The target, a PemK/MazF family toxin from a type II toxin-antitoxin system of Micromonosporaceae: MRRGDVHEYAIGSRIVRAVIVSAVQYAPGRIAMAPVVEVDPRGKAFGLAVPTNAADPLTGSVDVGRIRPADPDLVRARVGMMSAATMSRISAALKDFLDLD

The starting antibody Fv: VH: EVQLVESGGGLVKPGGSLKLSCAASGFTFSDAWMSWVRQSPEKRLEWVAEVSKSGSYTYYPDTLTGRFTISRDNAKNTLYLEMTSLRSEDTAMYYCASFENGAEYWGQGTLVTVSA VL: DIVMTQSPSSLAVSVGEKVTMSCRSSQSLSTGGSGFDLLAWFQQKPGQSPKMLIYWATTRFSGVPDRFTGSGSGTDFTLTISSVQAEDLAVYYCKQYNPPSTFGGGTKLEIK

Structure prediction before any mutation:
């Protein structure tokens, strides 16, 4: 499980898609994920939602504002890996959300 | 190649108990979610139990909760199903199934017959 | 629990004909992004255990012929066999993957 991997993740009786945003050296003991959510094509804006691009394995937005710790036991199928460009934008959104600058 | 070999089926009387085993090989067992699925004589498929990679999370249909217990031993690459208070409607072929990265593989099944 | 409903319960066709069967779920099988719905199709030939054909609603499993196509999203899904072969005689099941997983009742395909 590496930063940028997209996995299915079990939350109760539902499966969601999420991106690993934590550094690889802390996995599997400490991992954090941000969910992939549906993009409203009619221009619904999410201040912390990072849209995917054509190089990403799926279509949607990464909701950085809903970052959570993840139980590696509940991590399921790997869908793919986010592009470097999308991960750079996720990193920028995390810095903004966490007030790190 | 993925192999799943079920065992422990047989004839049992109503109210009895049985413990099924599934020996797994050809993949990293601890990377897969594991499940038991049964098929009735009428060919209806019913999922009966599922367990997470470490064994810490288990899932059952409401109708079977309290009677069946799924567990796994990752050191032995073995999945278990303990069945208690068996009834005639539990008569079925019981399959072991593995799920990893979109892929699902099934064993050949072990037959459980519940009759007087 | 999510209820899965398949139709028709059975059908008979000649070799070379196109077959379509449906699977409906009582709840959406979408995961919050586009694509990869939590729905699989299984084929069970006489005397055999079920084998995966399609996963994520539309992705063919390794070794599955191109004549098998999965489509649909949300709550409505379809398996299509574009030109049926004699070896396609089987019961076809859909399965959803939100815990607890559940199956449809199956569609029996007979070859006339």
């Amino acid at each position: 499980m590496r930063r940028g991997d997209v996995h299915e993740y079990a939350i109760g009786s539902r499966i969601v898609r999420a991106v690993i945003v934590s550094a690889v050296q802390y996995a599997p003991g400490r991992i954090a994920m941000a969910p992939v959510v549906e993009v409203d094509p009619r221009g619904k804006a999410f201040g912390l939602a990072v849209p995917t691009n054509a190089a990403d394995p799926l279509t949607g937005s990464v909701d950085v504002g809903r970052i959570r710790p993840a139980d590696p036991d509940l991590v399921r199928a790997r869908v793919g890996m986010m592009s470097a460009a999308t991960m750079s934008r996720i990193s920028a959104a995390l810095k903004d959300f966490l007030d790190l600058d | 190649e993925v192999q799943l070999v079920e065992s422990g089926g047989g004839l049992v009387k109503p109210g009895g108990s049985l413990k099924l085993s599934c020996a797994a090989s050809g993949f990293t067992f601890s990377d897969a979610w594991m499940s038991w699925v049964r098929q009735s004589p009428e060919k209806r498929l019913e999922w009966v139990a599922e367990v997470s990679k470490s064994g810490s999370y288990t899932y059952y249909p409401d109708t079977l909760t309290g009677r069946f217990t799924i567990s796994r031993d990752n050191a032995k690459n073995t999945l278990y199903l303990e069945m208690t208070s068996l009834r005639s409607e539990d008569t079925a072929m019981y399959y072991c199934a593995s799920f990893e990265n979109g892929a699902e593989y099934w064993g050949q099944g072990t037959l459980v017959t519940v009759s007087a | 629990d999510i209820v899965m409903t398949q139709s028709p319960s059975s059908l008979a066709v000649s070799v070379g004909e196109k077959v379509t069967m449906s699977c409906r779920s009582s709840q959406s099988l979408s995961t919050g992004g586009s694509g990869f719905d939590l729905l699989a199709w299984f084929q069970q030939k006489p005397g055999q255990s079920p084998k995966m054909l399609i996963y994520w609603a539309t992705t063919r499993f390794s070794g599955v012929p191109d004549r098998f196509t999965g489509s649909g999203s949300g709550t409505d899904f379809t398996l299509t066999i574009s030109s049926v072969q004699a070896e396609d005689l089987a019961v076809y099941y859909c399965k959803q993957y939100n815990p607890p997983s559940t199956f449809g009742g199956g569609t029996k395909l007979e070859i006339k």

The heavy chain covered target D71 through R78, with heavy-chain E50 forming a salt bridge to target R76. The light chain lay along target S13 through R17 and reached target E8, E38, L58, T59 and V79. Numbering is sequential along each chain. All structures and binding outcomes here were computed, and none came from an assay. The starting design served as the first baseline.

## Step 1: Heavy-chain 59, light-chain 33

Heavy-chain Y to V at position 59, with light-chain G to R at position 33, gave a variant predicted to bind far more weakly. Both original residues had only grazed the target, the glycine near V36 through E38. The variant could not be placed reliably, leaving the cause unclear.

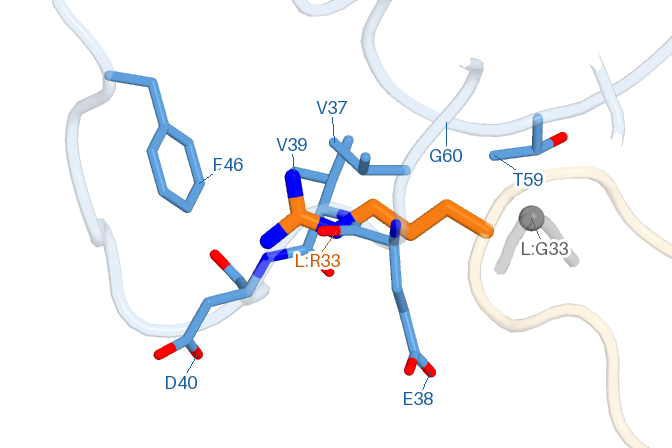
Light-chain G to R at position 33 is overlaid on the earlier pose (old residue gray, new orange), with target V37, E38 and T59 in blue. Here and below, any dashes link polar atoms that lie close in one sampled model; a bond that most other predictions lack is treated as absent in the text.

## Step 2: Heavy-chain 53 and 101

Two heavy-chain mutations were made: K to F at position 53 and N to L at position 101. Predicted binding declined steeply. The lysine had hydrogen-bonded to the backbone of target P72 and V75, and the asparagine to that of R78. Neither hydrophobic side chain could supply such bonds, which may explain why no dependable pose emerged.

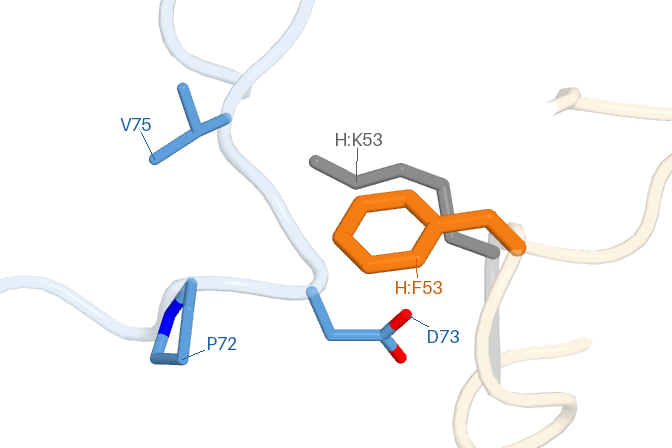
Heavy-chain K to F at position 53 is overlaid on the earlier pose beside target P72, D73 and V75.

## Step 3: Light-chain 35 and 36

Against the baseline, light-chain G to Y at position 35 and F to I at position 36 greatly lowered predicted affinity. The glycine had brushed target R17, while the phenylalanine had rested against R17, L58 and V79. The new arrangement was too uncertain to interpret.

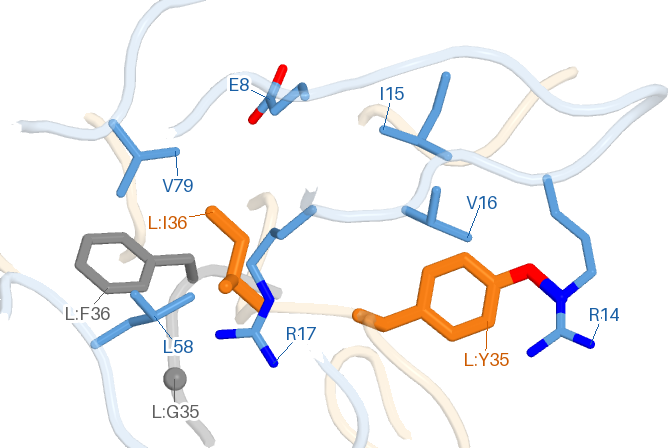
Light-chain G to Y at position 35 and F to I at position 36 appear near target R17, L58 and V79.

## Step 4: Heavy-chain 99, light-chain 35 and 36

With heavy-chain F to Y at position 99, plus light-chain G to N at position 35 and F to R at position 36, the variant was predicted to bind more strongly. The tyrosine preserved packing on target R76, extended it to E8 and A77, and hydrogen-bonded to E8, a natural partner for its hydroxyl. The arginine traded aromatic packing for a hydrogen bond to the backbone of target V79, while the asparagine skimmed T59. All three mutations entered the baseline, their separate contributions unknown.

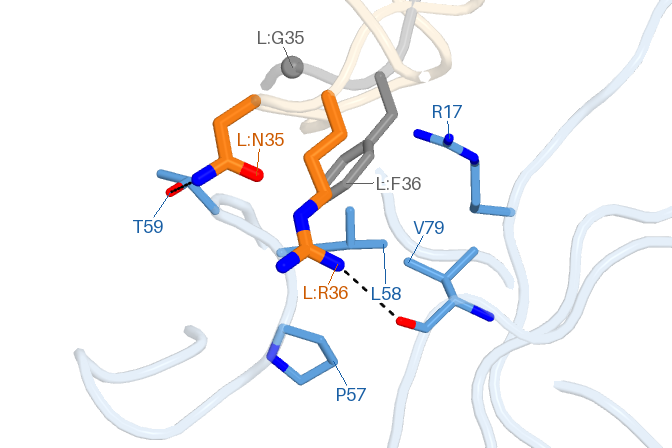
Light-chain G to N at position 35 and F to R at position 36 appear near target R17, T59 and V79.

## Step 5: Heavy-chain 54 and 56

The heavy chain received S to A at position 54 and S to R at position 56. Predicted binding improved. Position 54 lost its side-chain hydrogen bond to target D73 but kept its backbone bond. Position 56, previously scarcely involved, formed salt bridges with target D71 and D73, suggesting that positive charge suited this acidic patch. Both mutations were kept.

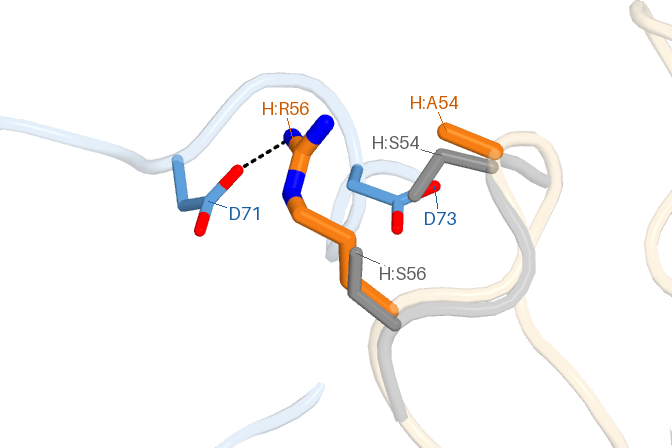
Heavy-chain S to A at position 54 and S to R at position 56 appear with target D71 and D73.

## Step 6: Heavy-chain 54, light-chain 35

Heavy-chain A to R at position 54 and light-chain N to S at position 35 lowered modelled affinity far below the baseline. The arginine retained contact with target D73. In the baseline, the asparagine had packed on target L58 and bonded to the T59 backbone; serine instead bonded through its own backbone to R17. Light-chain R36 also left target L58, so a loosened loop may have contributed.

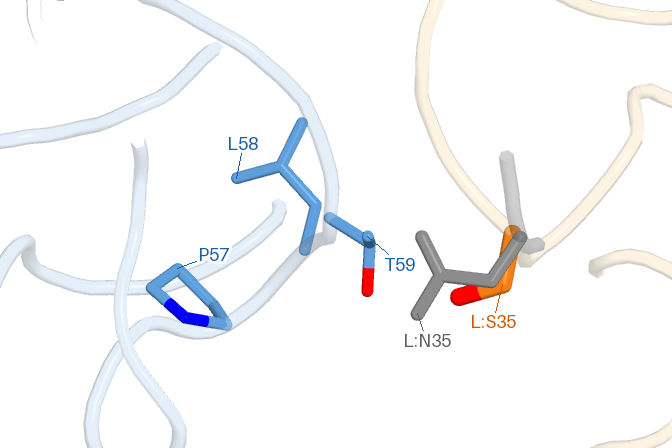
Light-chain N to S at position 35 appears beside target P57, L58 and T59.

## Step 7: Light-chain 33, 35 and 38

A variant with light-chain G to L at position 33, N to D at position 35 and L to Y at position 38 was predicted to bind much more weakly. The original residues had lain near target E38, L58 and I15, respectively. No trustworthy pose resulted. As in step 1, replacing the glycine may have crowded the loop, though neither step isolated it.

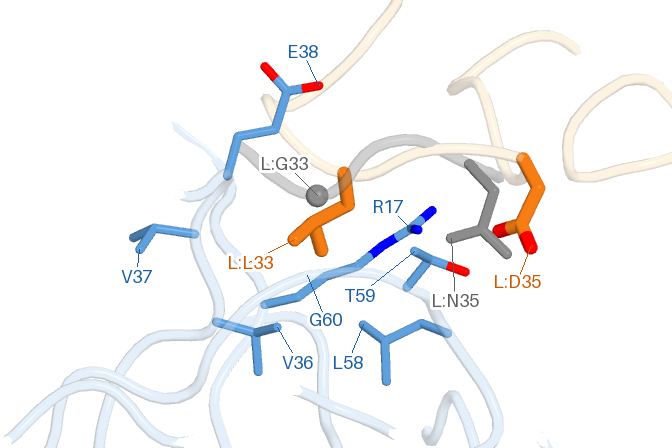
Light-chain G to L at position 33 and N to D at position 35 appear near target E38, L58 and T59.

## Step 8: Light-chain 32 and 56

The light chain received G to N at position 32 and W to F at position 56. The computed outcome was a large decline. Position 32 lost its backbone hydrogen bond with target E38. Phenylalanine still packed on target V79 but, lacking the indole NH, could not maintain the bond to E8.

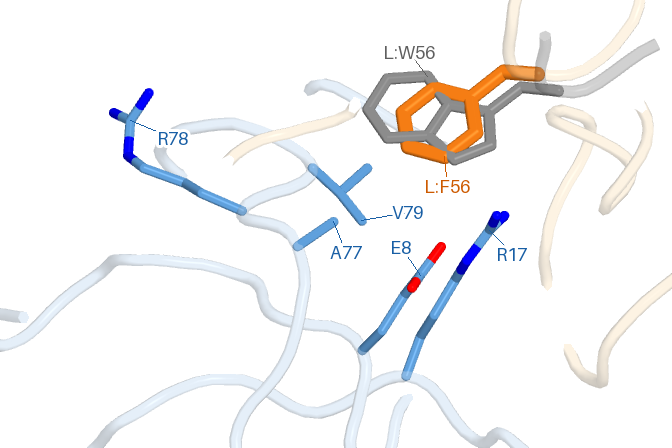
Light-chain W to F at position 56 appears with target E8 and V79.

## Step 9: Heavy-chain 102, light-chain 99

Relative to the baseline, heavy-chain G to A at position 102 and light-chain P to L at position 99 raised predicted affinity. Alanine, like glycine, only grazed target A77. Leucine retained packing on target S13 and I15 and added a backbone hydrogen bond with S13, plausibly through the amide NH that proline lacked. Both mutations were carried forward.

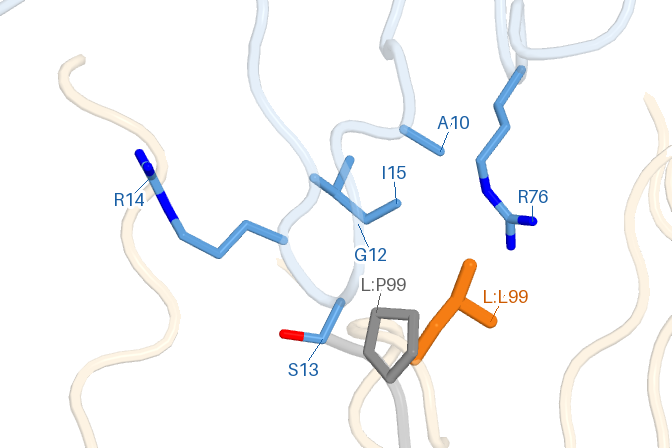
Light-chain P to L at position 99 appears beside target S13 and I15.

## Step 10: Heavy-chain 54, light-chain 97

With heavy-chain A to N at position 54 and light-chain Y to W at position 97, the variant was expected to bind more weakly. Asparagine met target D73 much as alanine had, and tryptophan, like tyrosine, only skimmed target I15 and R76. The contacts did not explain the decline.

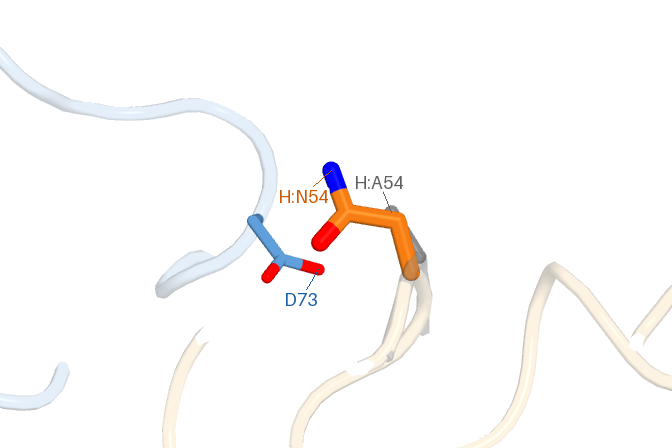
Heavy-chain A to N at position 54 appears beside target D73.

## Step 11: Heavy-chain 99, 101 and 102

Three heavy-chain mutations were made: Y to D at position 99, N to W at position 101 and A to I at position 102. Predicted binding declined. Aspartate formed a salt bridge with target R76 but gave up the hydrogen bond to E8. Tryptophan lost the bond to the target R78 backbone, and isoleucine found no lasting contact. The new charge pair apparently failed to compensate.

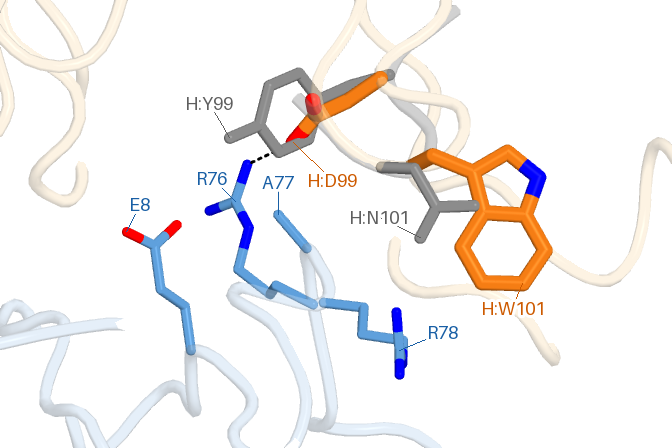
Heavy-chain Y to D at position 99 and N to W at position 101 appear with target E8, R76 and R78.

## Step 12: Heavy-chain 33, light-chain 32 and 36

Heavy-chain W to G at position 33, with light-chain G to I at position 32 and R to N at position 36, sharply lowered predicted affinity. Removing the tryptophan erased packing on target A10, L74 and R76. Isoleucine packed on target V36 through E38 but lost the backbone bond with E38, while the shorter asparagine no longer reached the backbone of target P57 or V79. Any of these losses could have mattered.

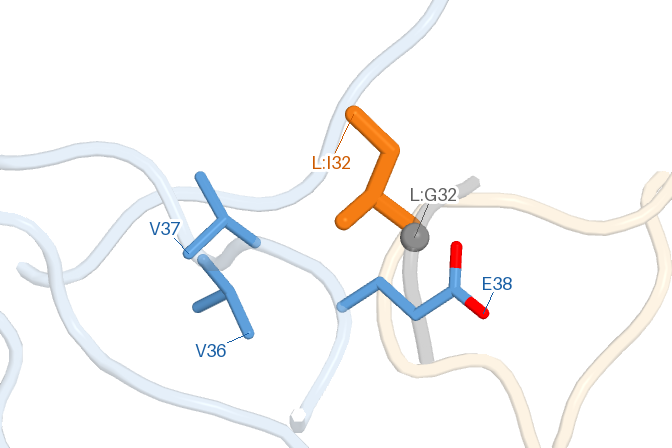
Light-chain G to I at position 32 appears beside target V36, V37 and E38.

## Step 13: Heavy-chain 52 and 57

The variant with heavy-chain S to D at position 52 and Y to H at position 57 was predicted to bind far more weakly. Serine had hydrogen-bonded to target D73, and tyrosine to D71 while packing on D73 and L74. Neither replacement held a steady contact, and the pose shifted, possibly because the acidic patch repelled the aspartate.

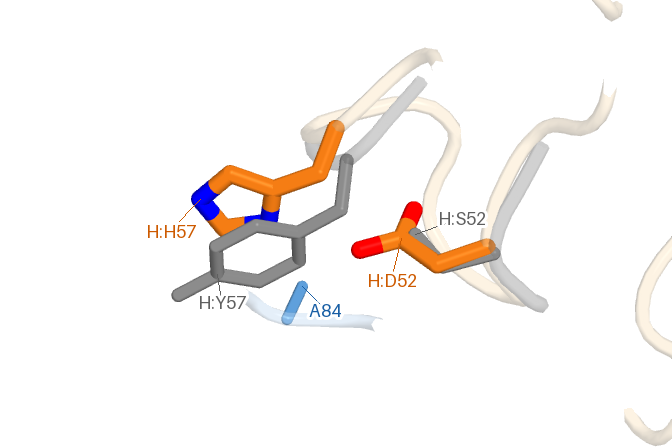
Heavy-chain S to D at position 52 and Y to H at position 57 appear with target A84, the old binder overlaid on the new pose.

## Step 14: Light-chain 31 and 38

The light chain received T to P at position 31 and L to N at position 38. The predicted outcome was an improvement. Proline packed on target V16 and R17 without threonine's hydrogen bond to R17. Asparagine exchanged packing on target I15 for hydrogen bonds to its backbone and to R17, suggesting that an amide suited this strand. Light-chain G32 and G33 also gained backbone bonds with target V37 and G60, respectively. Both mutations joined the baseline.

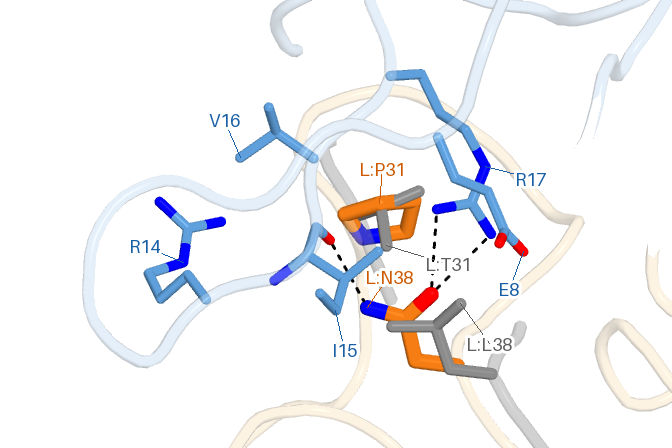
Light-chain T to P at position 31 and L to N at position 38 appear with target I15, V16 and R17.

## Step 15: Heavy-chain 99, light-chain 56

Against this baseline, heavy-chain Y to W at position 99 and light-chain W to N at position 56 lowered computed affinity. Both positions lost their hydrogen bonds to target E8. The new tryptophan held no stable contact, and the asparagine bonded to target R17 but abandoned the packing on V79.

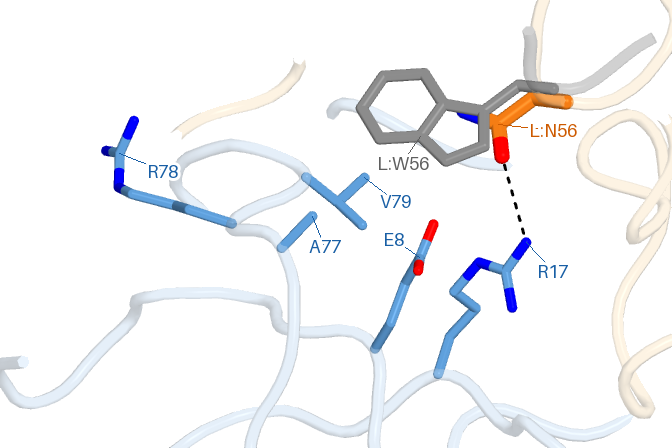
Light-chain W to N at position 56 appears with target E8, R17 and V79.

## What the predictions favored

The best design came from step 14 and was predicted to bind far more strongly than the start: VH: EVQLVESGGGLVKPGGSLKLSCAASGFTFSDAWMSWVRQSPEKRLEWVAEVSKAGRYTYYPDTLTGRFTISRDNAKNTLYLEMTSLRSEDTAMYYCASYENAAEYWGQGTLVTVSA VL: DIVMTQSPSSLAVSVGEKVTMSCRSSQSLSPGGSNRDNLAWFQQKPGQSPKMLIYWATTRFSGVPDRFTGSGSGTDFTLTISSVQAEDLAVYYCKQYNLPSTFGGGTKLEIK

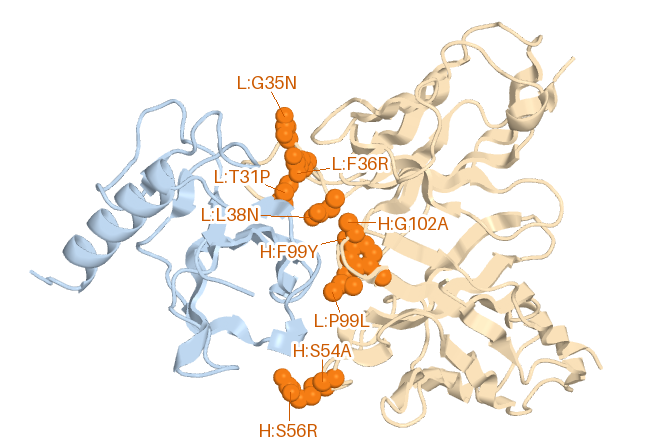
The final complex shows the target in pale blue and the binder in pale orange, with mutated side chains as orange spheres.

At the target's acidic D71 and D73, the predictions favored hydrogen-bond donors and positive charge: heavy-chain S52, K53, R56 and Y57, alongside a small A54. Target R76 was held by aromatic heavy-chain W33 and acidic E50, and the target R78 backbone by the amide of heavy-chain N101. Target E8 was best served by aromatic donors, heavy-chain Y99 and light-chain W56.

Elsewhere in the light chain, the favored combination had P31 for packing, glycines at 32 and 33 for close backbone approach, polar N35, R36 and N38, and L99 with its available backbone NH. Most of these preferences were inferred from grouped mutations. The predictions disfavored variants that enlarged those glycines, stripped away heavy-chain W33, gave up bonds to target E8 or placed negative charge beside target D73.